# Fitting a nanobody to a DUF3617 domain-containing protein

How does a binder cover a surface rich in methionine, leucine and proline while accommodating the charged residues around it? Nonpolar groups favor burial, whereas polar groups give up water only at a cost. That was the problem posed by this site on a DUF3617 domain-containing protein from Pseudomonadota.

Target sequence: MNKKLAALLALTLLGTAHAQSGLKAGLWENRTVRMMVDGKDMTAAMRDAAELRKQQIAKLPPAQRQQAEAALARQGGDPLSRRVCISAEMAARQQPMVPRPPRAECEPPKFKRDGQRTTFELSCTQEGGKLSGKGEIVTTADLITTRLETRSSDGAGQAHTLLAETQMKYLGSDCGGIKPLEAPAQPASAAAATSRSPRKPAPAK

Starting nanobody: DVQLQESGGGLVQAGGSLRLSCAASGSTDGIPLMGWWRQAPGKEREFVARITIFGSIDLADSVKGRFTISIDSAENTLALQMNRLKPEDTAVYYCFALSLFEYWGQGTQVTVSS

This is the structural model for those sequences.
Amino acid sequence: MNKKLAALLALTLLGTAHAQSGLKAGLWENRTVRMMVDGKDMTAAMRDAAELRKQQIAKLPPAQRQQAEAALARQGGDPLSRRVCISAEMAARQQPMVPRPPRAECEPPKFKRDGQRTTFELSCTQEGGKLSGKGEIVTTADLITTRLETRSSDGAGQAHTLLAETQMKYLGSDCGGIKPLEAPAQPASAAAATSRSPRKPAPAK
Amino acid sequence: DVQLQESGGGLVQAGGSLRLSCAASGSTDGIPLMGWWRQAPGKEREFVARITIFGSIDLADSVKGRFTISIDSAENTLALQMNRLKPEDTAVYYCFALSLFEYWGQGTQVTVSS
Repeated sequence: MNKKLAALLALTLLGTAHAQSGLKAGLWENRTVRMMVDGKDMTAAMRDAAELRKQQIAKLPPAQRQQAEAALARQGGDPLSRRVCISAEMAARQQPMVPRPPRAECEPPKFKRDGQRTTFELSCTQEGGKLSGKGEIVTTADLITTRLETRSSDGAGQAHTLLAETQMKYLGSDCGGIKPLEAPAQPASAAAATSRSPRKPAPAK
Repeated sequence: DVQLQESGGGLVQAGGSLRLSCAASGSTDGIPLMGWWRQAPGKEREFVARITIFGSIDLADSVKGRFTISIDSAENTLALQMNRLKPEDTAVYYCFALSLFEYWGQGTQVTVSS
């Protein structure tokens, strides 16, 4: 065993430990690995539906097809994958990217950090309905995995459960025209304080 | 984030038909469950119809045989075909999507005159 080779490996490990700082600025791909709704795994069916849609778009007249293809491209093409640009400002905050419902009033998320693992709790209110959630974020140099479990209820007493598992992979520093995510407002209720469009809250199903 | 926009509501005589549409901002292929709910004046919002990404359809008993729910994948819309409309079908109809969260449209008014 060559001693110079061992020294090189030690330096590599130190560099790797330095690179585990969390969320990096640049382009990421956020992929839904698993989607469960009311105990049913929807993931494969969502992929099958996307393939069928591509087949239907291919049958459209040229102008209509171009519009549908452009809309599909803006959605990322794959319904289980989305490109996300993280600004240098957002990356510098070193805060977990907790998903939150649009147009709901949420309490500030509660966090517990233990190394690369962050657990969180959500509690939100919509008109007539409530949402609670809990999840886990594991952050490494180039990969952020998220597990989110939610339970929601409407004003008529119907409840839904959701489990989503995602992987967000770093692609590089150039976002290629994709607009960076805006950082959420600091410690006030982000869902209440941010640019939520007024809309009539609805009881869930 | 999913935004929903209903259209196709209006006034129709009993026995008539209407077709409601709901445009989604994201791909409907990424939405495991979509549906229609309605709210009549002075009543709680009630289920009308839902469709899952598996193609499973569930309809309220009061609309079975009269209403049809579908997804137009090419147009990226959810539709509700309402036939043989009755005055008791008068309500605001809401588009609903269940994905990462619950998403609701603003509603469209359907009025069925005697």

All structures and binding outcomes here were computed, and none came from an assay. Numbering is sequential along each chain and follows no antibody scheme. Each step mutated the template, meaning the best binder so far, and was compared with it.

## 1. Pro32Arg + Leu98Tyr

When Pro32Arg + Leu98Tyr was introduced into the starting nanobody, predicted binding was greatly weakened. CDR1 Pro32 had rested on target Val37, Met42 and Met46, and CDR3 Leu98 on Val37 and His160. The variant had no reliable pose. Larger, more polar groups probably suited this nonpolar patch poorly, though neither mutation was isolated.

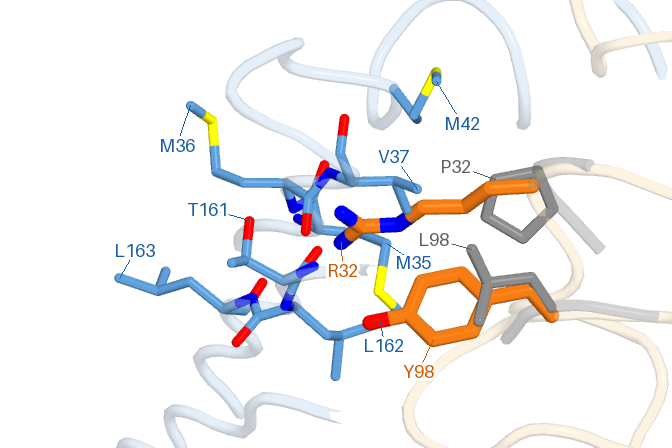
Pro32Arg + Leu98Tyr, overlaid on the earlier pose near target Met35, Val37 and Met42, with old side chains gray, new ones orange and target residues blue. Only one of the repeated predictions is pictured each time, with dashes for its possible hydrogen bonds; only those that persist from model to model count as bonds in the text.

## 2. Phe101Tyr

Phe101Tyr left the nanobody a weaker predicted binder. The CDR3 ring still lay against target Pro99, Arg100, Pro101 and Leu131, and gained a hydrogen bond to the Pro99 backbone. However, it lost Leu148, while binder Leu98 lost Val37. The new bond apparently did not repay the lost packing.

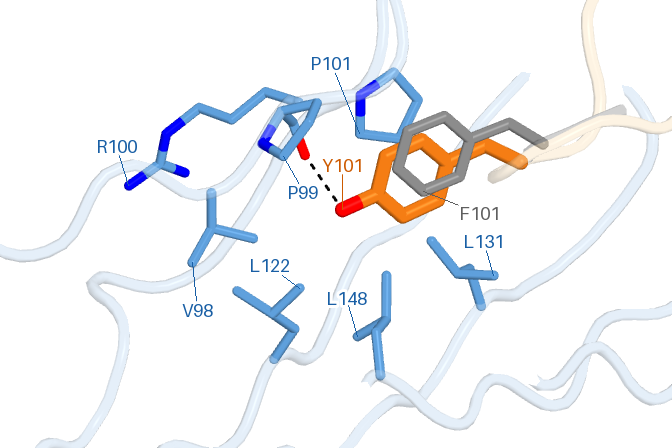
Phe101Tyr beside target Pro99, Pro101, Leu131 and Leu148.

## 3. Asp29Phe + Tyr103Ile

The Asp29Phe + Tyr103Ile variant was modelled as a weaker binder. CDR1 Asp29 had formed a salt bridge with target Arg53 and touched Ala49, Ala50 and Pro79, whereas phenylalanine only leaned on Arg53. In CDR3, Ile103 kept the tyrosine's contact with target Pro102. That pointed to position 29, without proving it responsible.

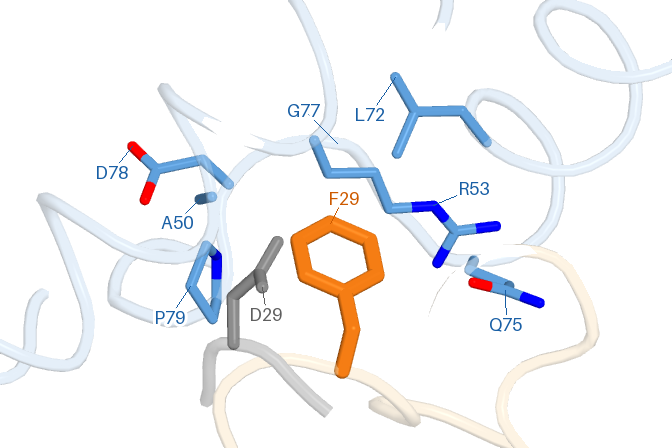
Asp29Phe near target Ala50, Arg53 and Pro79.

## 4. Phe96Tyr

Phe96Tyr had essentially no effect on predicted binding. CDR3 Phe96 had no lasting target contact, and tyrosine merely grazed target His160. Elsewhere, binder Phe54 reached target Lys40, while binder Glu102 came near the like-charged target Asp154, perhaps offsetting that gain. The template stayed unchanged.

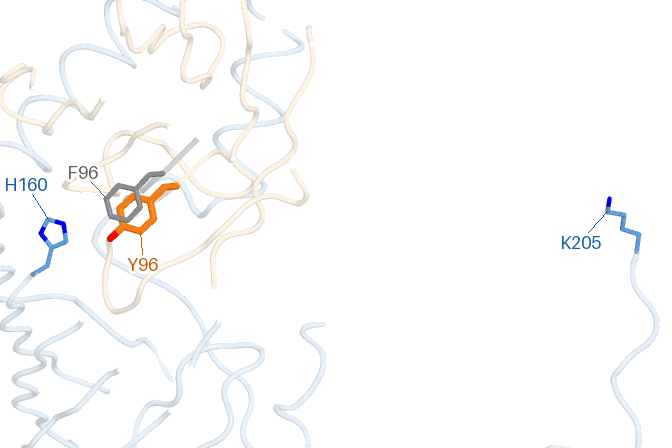
Phe96Tyr with target His160 and Lys205.

## 5. Phe54Tyr + Tyr103His

When Phe54Tyr + Tyr103His was introduced, predicted binding improved, and the variant became the template. In CDR2, Tyr54 kept the phenylalanine's packing on target Met42 and Ala45, adding Lys40 and a hydrogen bond to the Asp41 backbone. His103, like tyrosine, lay against target Pro102. The visible changes were at position 54, but the credit could not be divided.

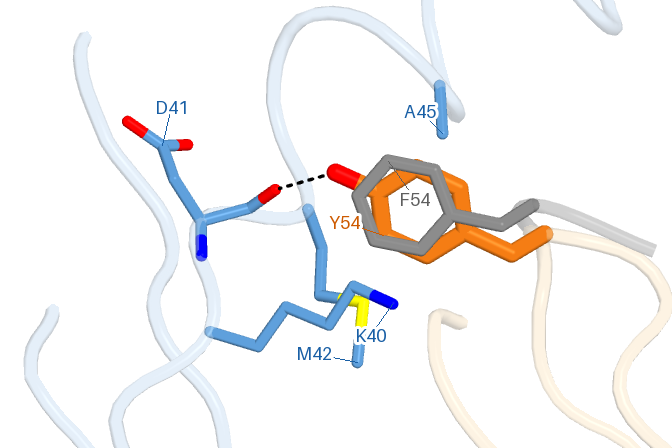
Phe54Tyr beside target Lys40, Asp41, Met42 and Ala45.

## 6. Arg50Ser + Ser99Val

Arg50Ser + Ser99Val left the nanobody about as good a predicted binder, and was not kept. Neither arginine nor serine at CDR2 position 50 held a stable contact. CDR3 Ser99 had brushed target Met35 and Leu162, whereas valine met Arg82. The binder had adopted another pose, so this said little about tolerance in the original one.

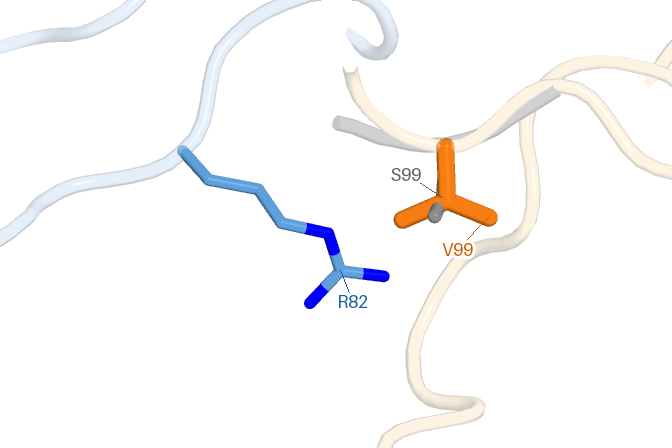
Ser99Val near target Arg82, with the old binder overlaid on the new pose.

## 7. Pro32Arg + Phe101Arg

The Pro32Arg + Phe101Arg variant was modelled as a far weaker binder. Pro32 had covered target Val37, Met42 and Met46, while Phe101 had nestled between the Pro99–Pro102 loop, Leu131 and Leu148. No dependable pose emerged. Placing charge on either largely nonpolar patch could have been costly.

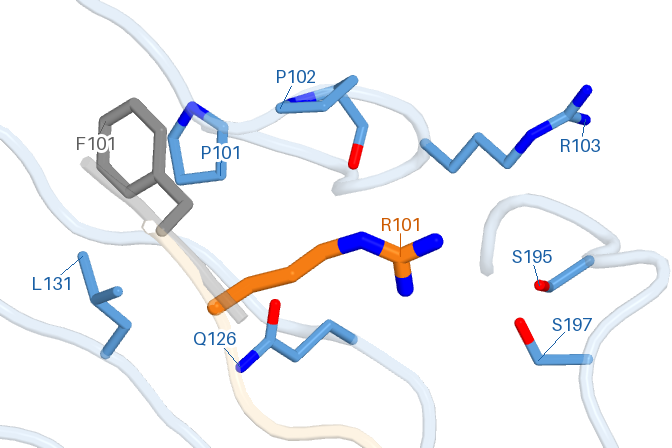
Phe101Arg near target Pro101, Pro102, Arg103 and Leu131.

## 8. Arg50Phe

Arg50Phe sharply weakened predicted binding. The arginine had no persistent target contact, while phenylalanine settled on target Met42 and Ala45 in a different pose. The contacts did not explain the size of the loss, but they showed that a new hydrophobic contact need not help.

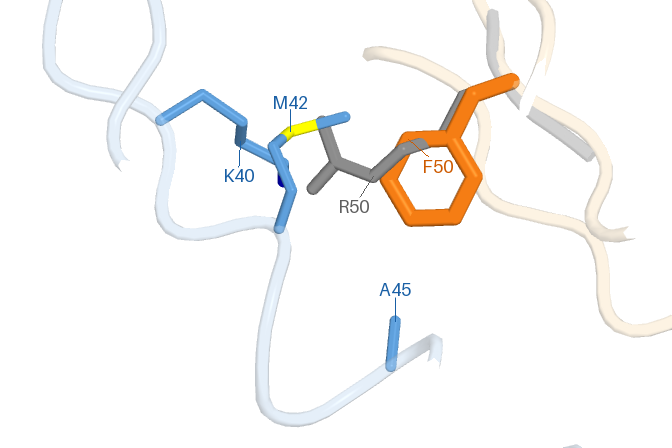
Arg50Phe near target Lys40, Met42 and Ala45, with the old binder overlaid on the new pose.

## 9. Ser99Trp

When Ser99Trp was introduced, predicted binding weakened. Where serine had skimmed target Met35 and Leu162, tryptophan pressed on Met35 and Met46. Binder Leu100 lost target Leu148, and binder Asp29 lost Ala49 and Ala50. New packing of binder Asp29 on Arg53 and Arg45 on Glu127 did not compensate. The bulky indole may have displaced its neighbors.

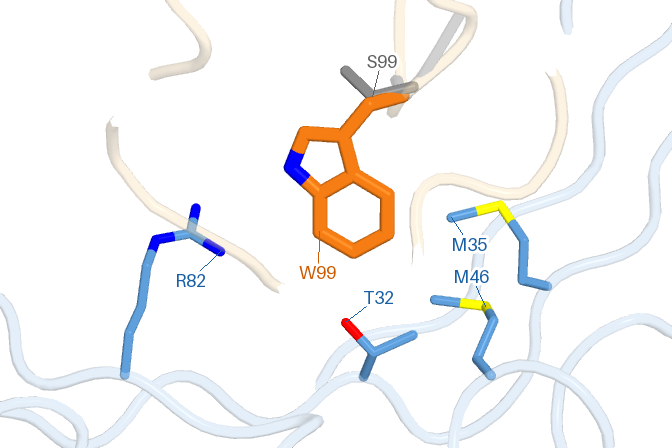
Ser99Trp among target Thr32, Met35, Met46 and Arg82.

## 10. Phe101Ala

Phe101Ala left the nanobody a much weaker predicted binder, with no trustworthy pose. A methyl group could hardly span the gap from the target's Pro99–Pro102 loop to Leu131 and Leu148. Together with the tyrosine and arginine variants, this suggested that the position needed both bulk and nonpolar character.

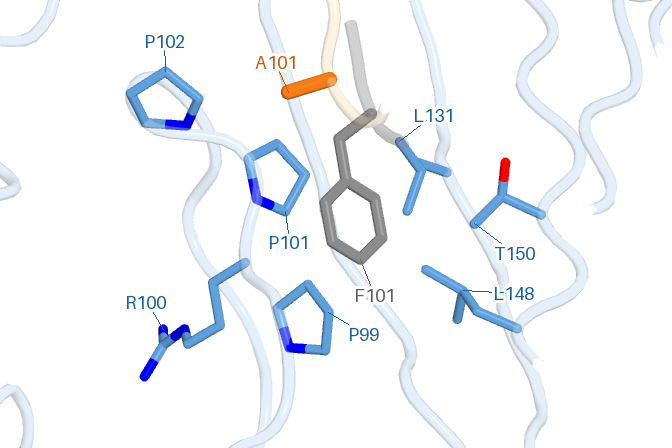
Phe101Ala with target Pro99, Pro101, Leu131 and Leu148.

## 11. Tyr54Leu

The Tyr54Leu variant was modelled as a stronger binder and became the template, retaining His103. Leucine kept target Lys40 and Met42 but gave up Ala45 and the Asp41 hydrogen bond, which was evidently dispensable.

Binder Pro32 gained target Met35, Leu33 gained His160, and framework Trp37 formed a hydrogen bond with Asp154. Meanwhile, binder Asp29 lost Pro79 and Ile53 lost Ala49. The smaller side chain may have let the nanobody settle more favorably overall.

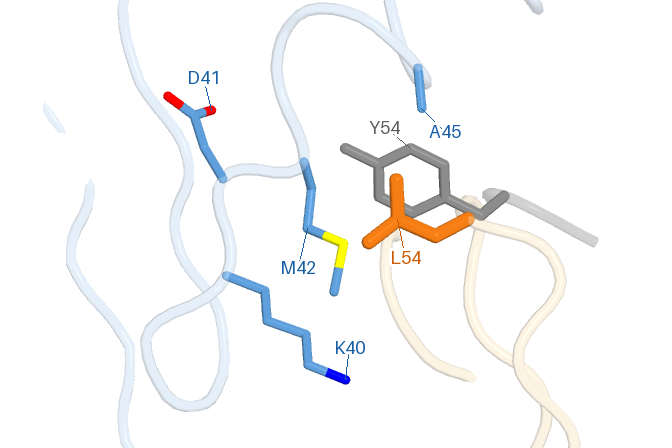
Tyr54Leu beside target Lys40, Asp41, Met42 and Ala45.

## 12. Arg50Ser + Leu100Phe

Arg50Ser + Leu100Phe greatly weakened predicted binding. In this template, Arg50 formed a hydrogen bond with target Gln158 and lay on His160, while CDR3 Leu100 contacted Leu148. In the variant's altered pose, serine only grazed target Met42, and phenylalanine Met35. Either the lost arginine contacts or the larger ring could have been responsible.

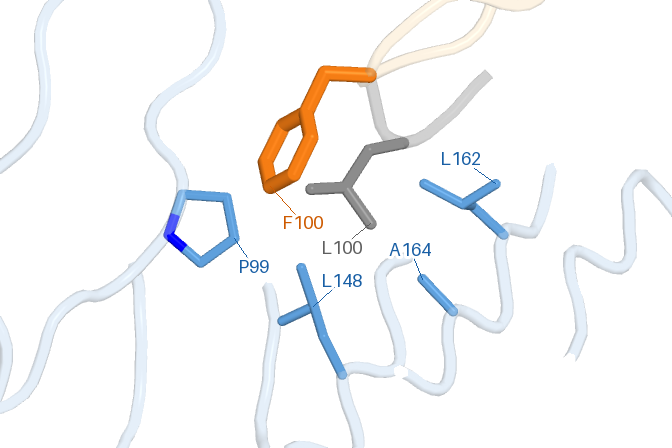
Leu100Phe near target Pro99, Leu148, Leu162 and Ala164.

## 13. Ser27Asn

When Ser27Asn was introduced, predicted binding weakened. CDR1 Ser27 had formed a hydrogen bond with target Arg53, whereas asparagine only brushed Pro79 and Arg82. Binder Asp29 exchanged target Ala49 and Ala50 for Pro79, and binder Asp1 left Pro102. The contacts did not reveal which change mattered.

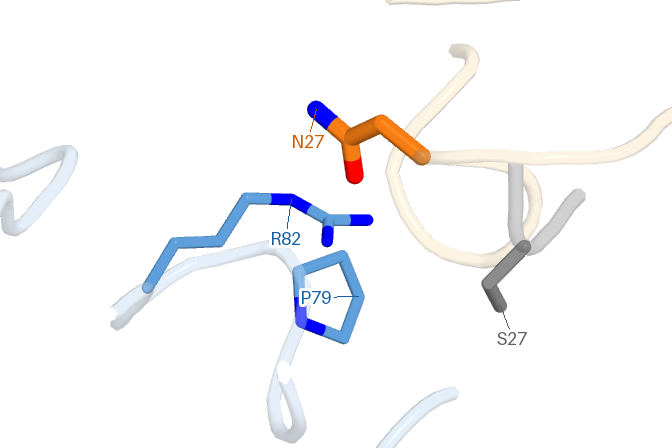
Ser27Asn near target Pro79 and Arg82, with the old binder overlaid on the new pose.

## 14. Leu100Val

Leu100Val left the nanobody an equally good predicted binder, and leucine was retained. Packing on target Leu148 gave way to light touches on Met35, Leu148, Thr150 and Leu162. Binder Phe47 lost target Gln158, and Glu102 lost packing on Gln126. The position seemed to tolerate a smaller aliphatic group.

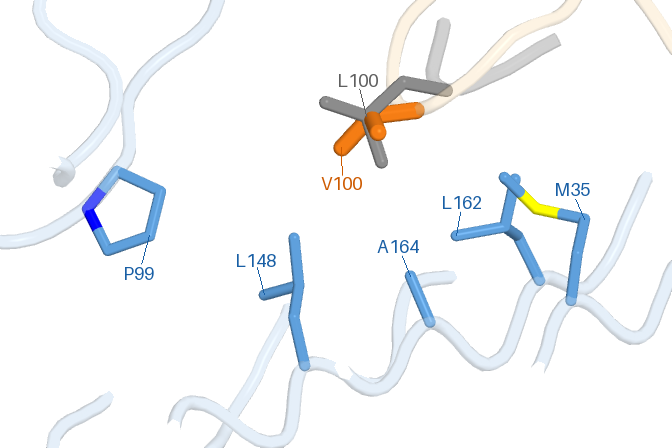
Leu100Val among target Met35, Leu148 and Leu162.

## 15. Gly30Ala

The Gly30Ala variant was modelled as essentially no different in binding, and was set aside. CDR1 Gly30 had skimmed target Met46 and Pro79, while alanine sat against Met46. Binder Thr28 gained a hydrogen bond to target Gln75, and Ala74 met Leu52 and Arg53. Binder Ser27 lost its Arg53 bond, and Asp29 lost Ala49 and Ala50. Gains and losses apparently balanced.

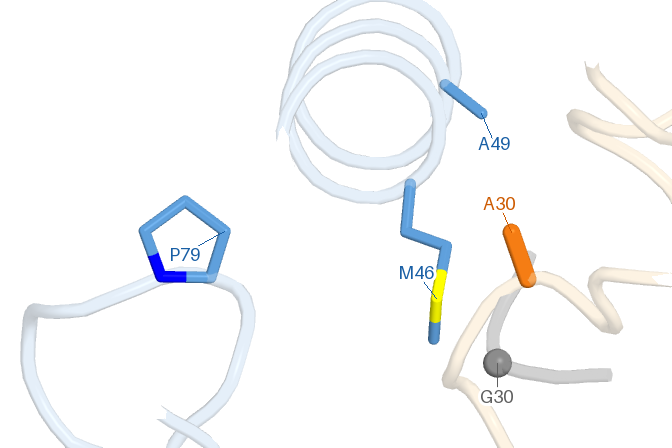
Gly30Ala beside target Met46, Ala49 and Pro79.

## 16. Gly30Pro

Gly30Pro improved predicted binding and was kept. Proline covered target Met46, Ala49 and Ala50. Binder Asp29 moved from those alanines to target Leu80 and a hydrogen bond with Thr32, while binder Leu33 gained Val37. The bond from binder Ser27 to Arg53 was again lost, so it was not essential. Proline probably outdid alanine by covering more of the helix, and perhaps by stiffening CDR1.

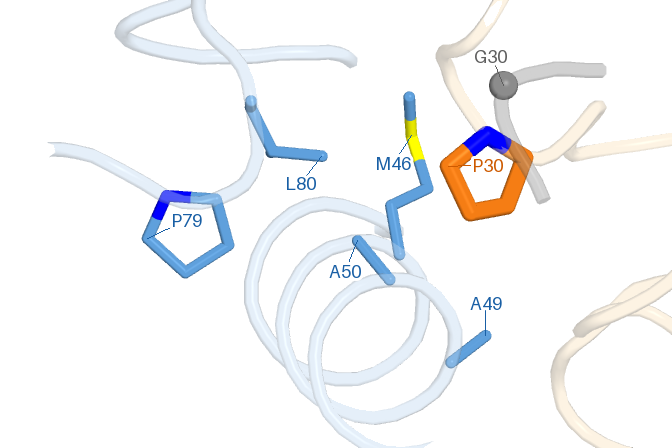
Gly30Pro beside target Met46, Ala49, Ala50 and Leu80.

## The resulting design

The best design carried Gly30Pro + Phe54Leu + Tyr103His relative to the start. It was predicted to bind far better, with a confidently modelled interface.

Final sequence: DVQLQESGGGLVQAGGSLRLSCAASGSTDPIPLMGWWRQAPGKEREFVARITILGSIDLADSVKGRFTISIDSAENTLALQMNRLKPEDTAVYYCFALSLFEHWGQGTQVTVSS

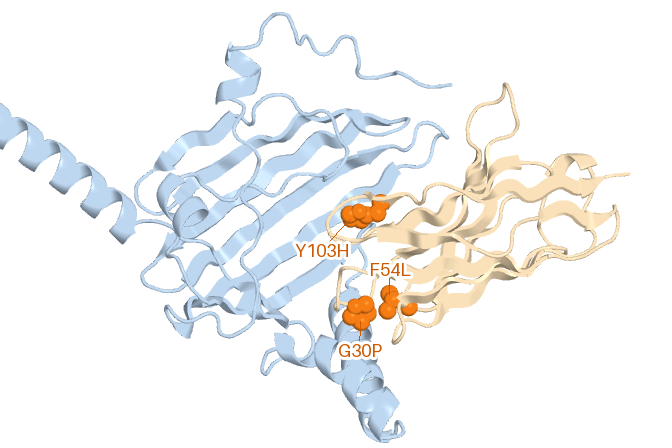
The final complex, with the target pale blue, the binder pale orange and the side chains that differ from the start as orange spheres.

## What the predictions favored on this target

The predictions favored nonpolar packing on two patches. Binder Pro30, Pro32, Ile53 and Leu54 covered the target's Met42–Ala50 helical face, with Leu33 and Leu98 on nearby Val37 and His160. Proline did best among the residues tried at position 30, and leucine at 54. On the other patch, position 101 favored phenylalanine between the target's proline-rich loop, Leu131 and Leu148, with leucine or valine beside it at 100.

Polar partners completed the modelled interface: binder Arg50 with target Gln158, Trp37 with Asp154, and Glu102 with Gln126 and Ser152. Salt bridges joined binder Arg45 to target Glu127 and binder Glu75 to target Arg53. Most of these pairings were not probed directly.

The predictions disfavored shrinking Phe101 or making it polar, tryptophan at 99, asparagine at 27, and both combinations containing Pro32Arg. Replacing Arg50 changed the pose every time. A new contact at the mutated residue was no guarantee of better predicted binding, especially when packing was lost elsewhere.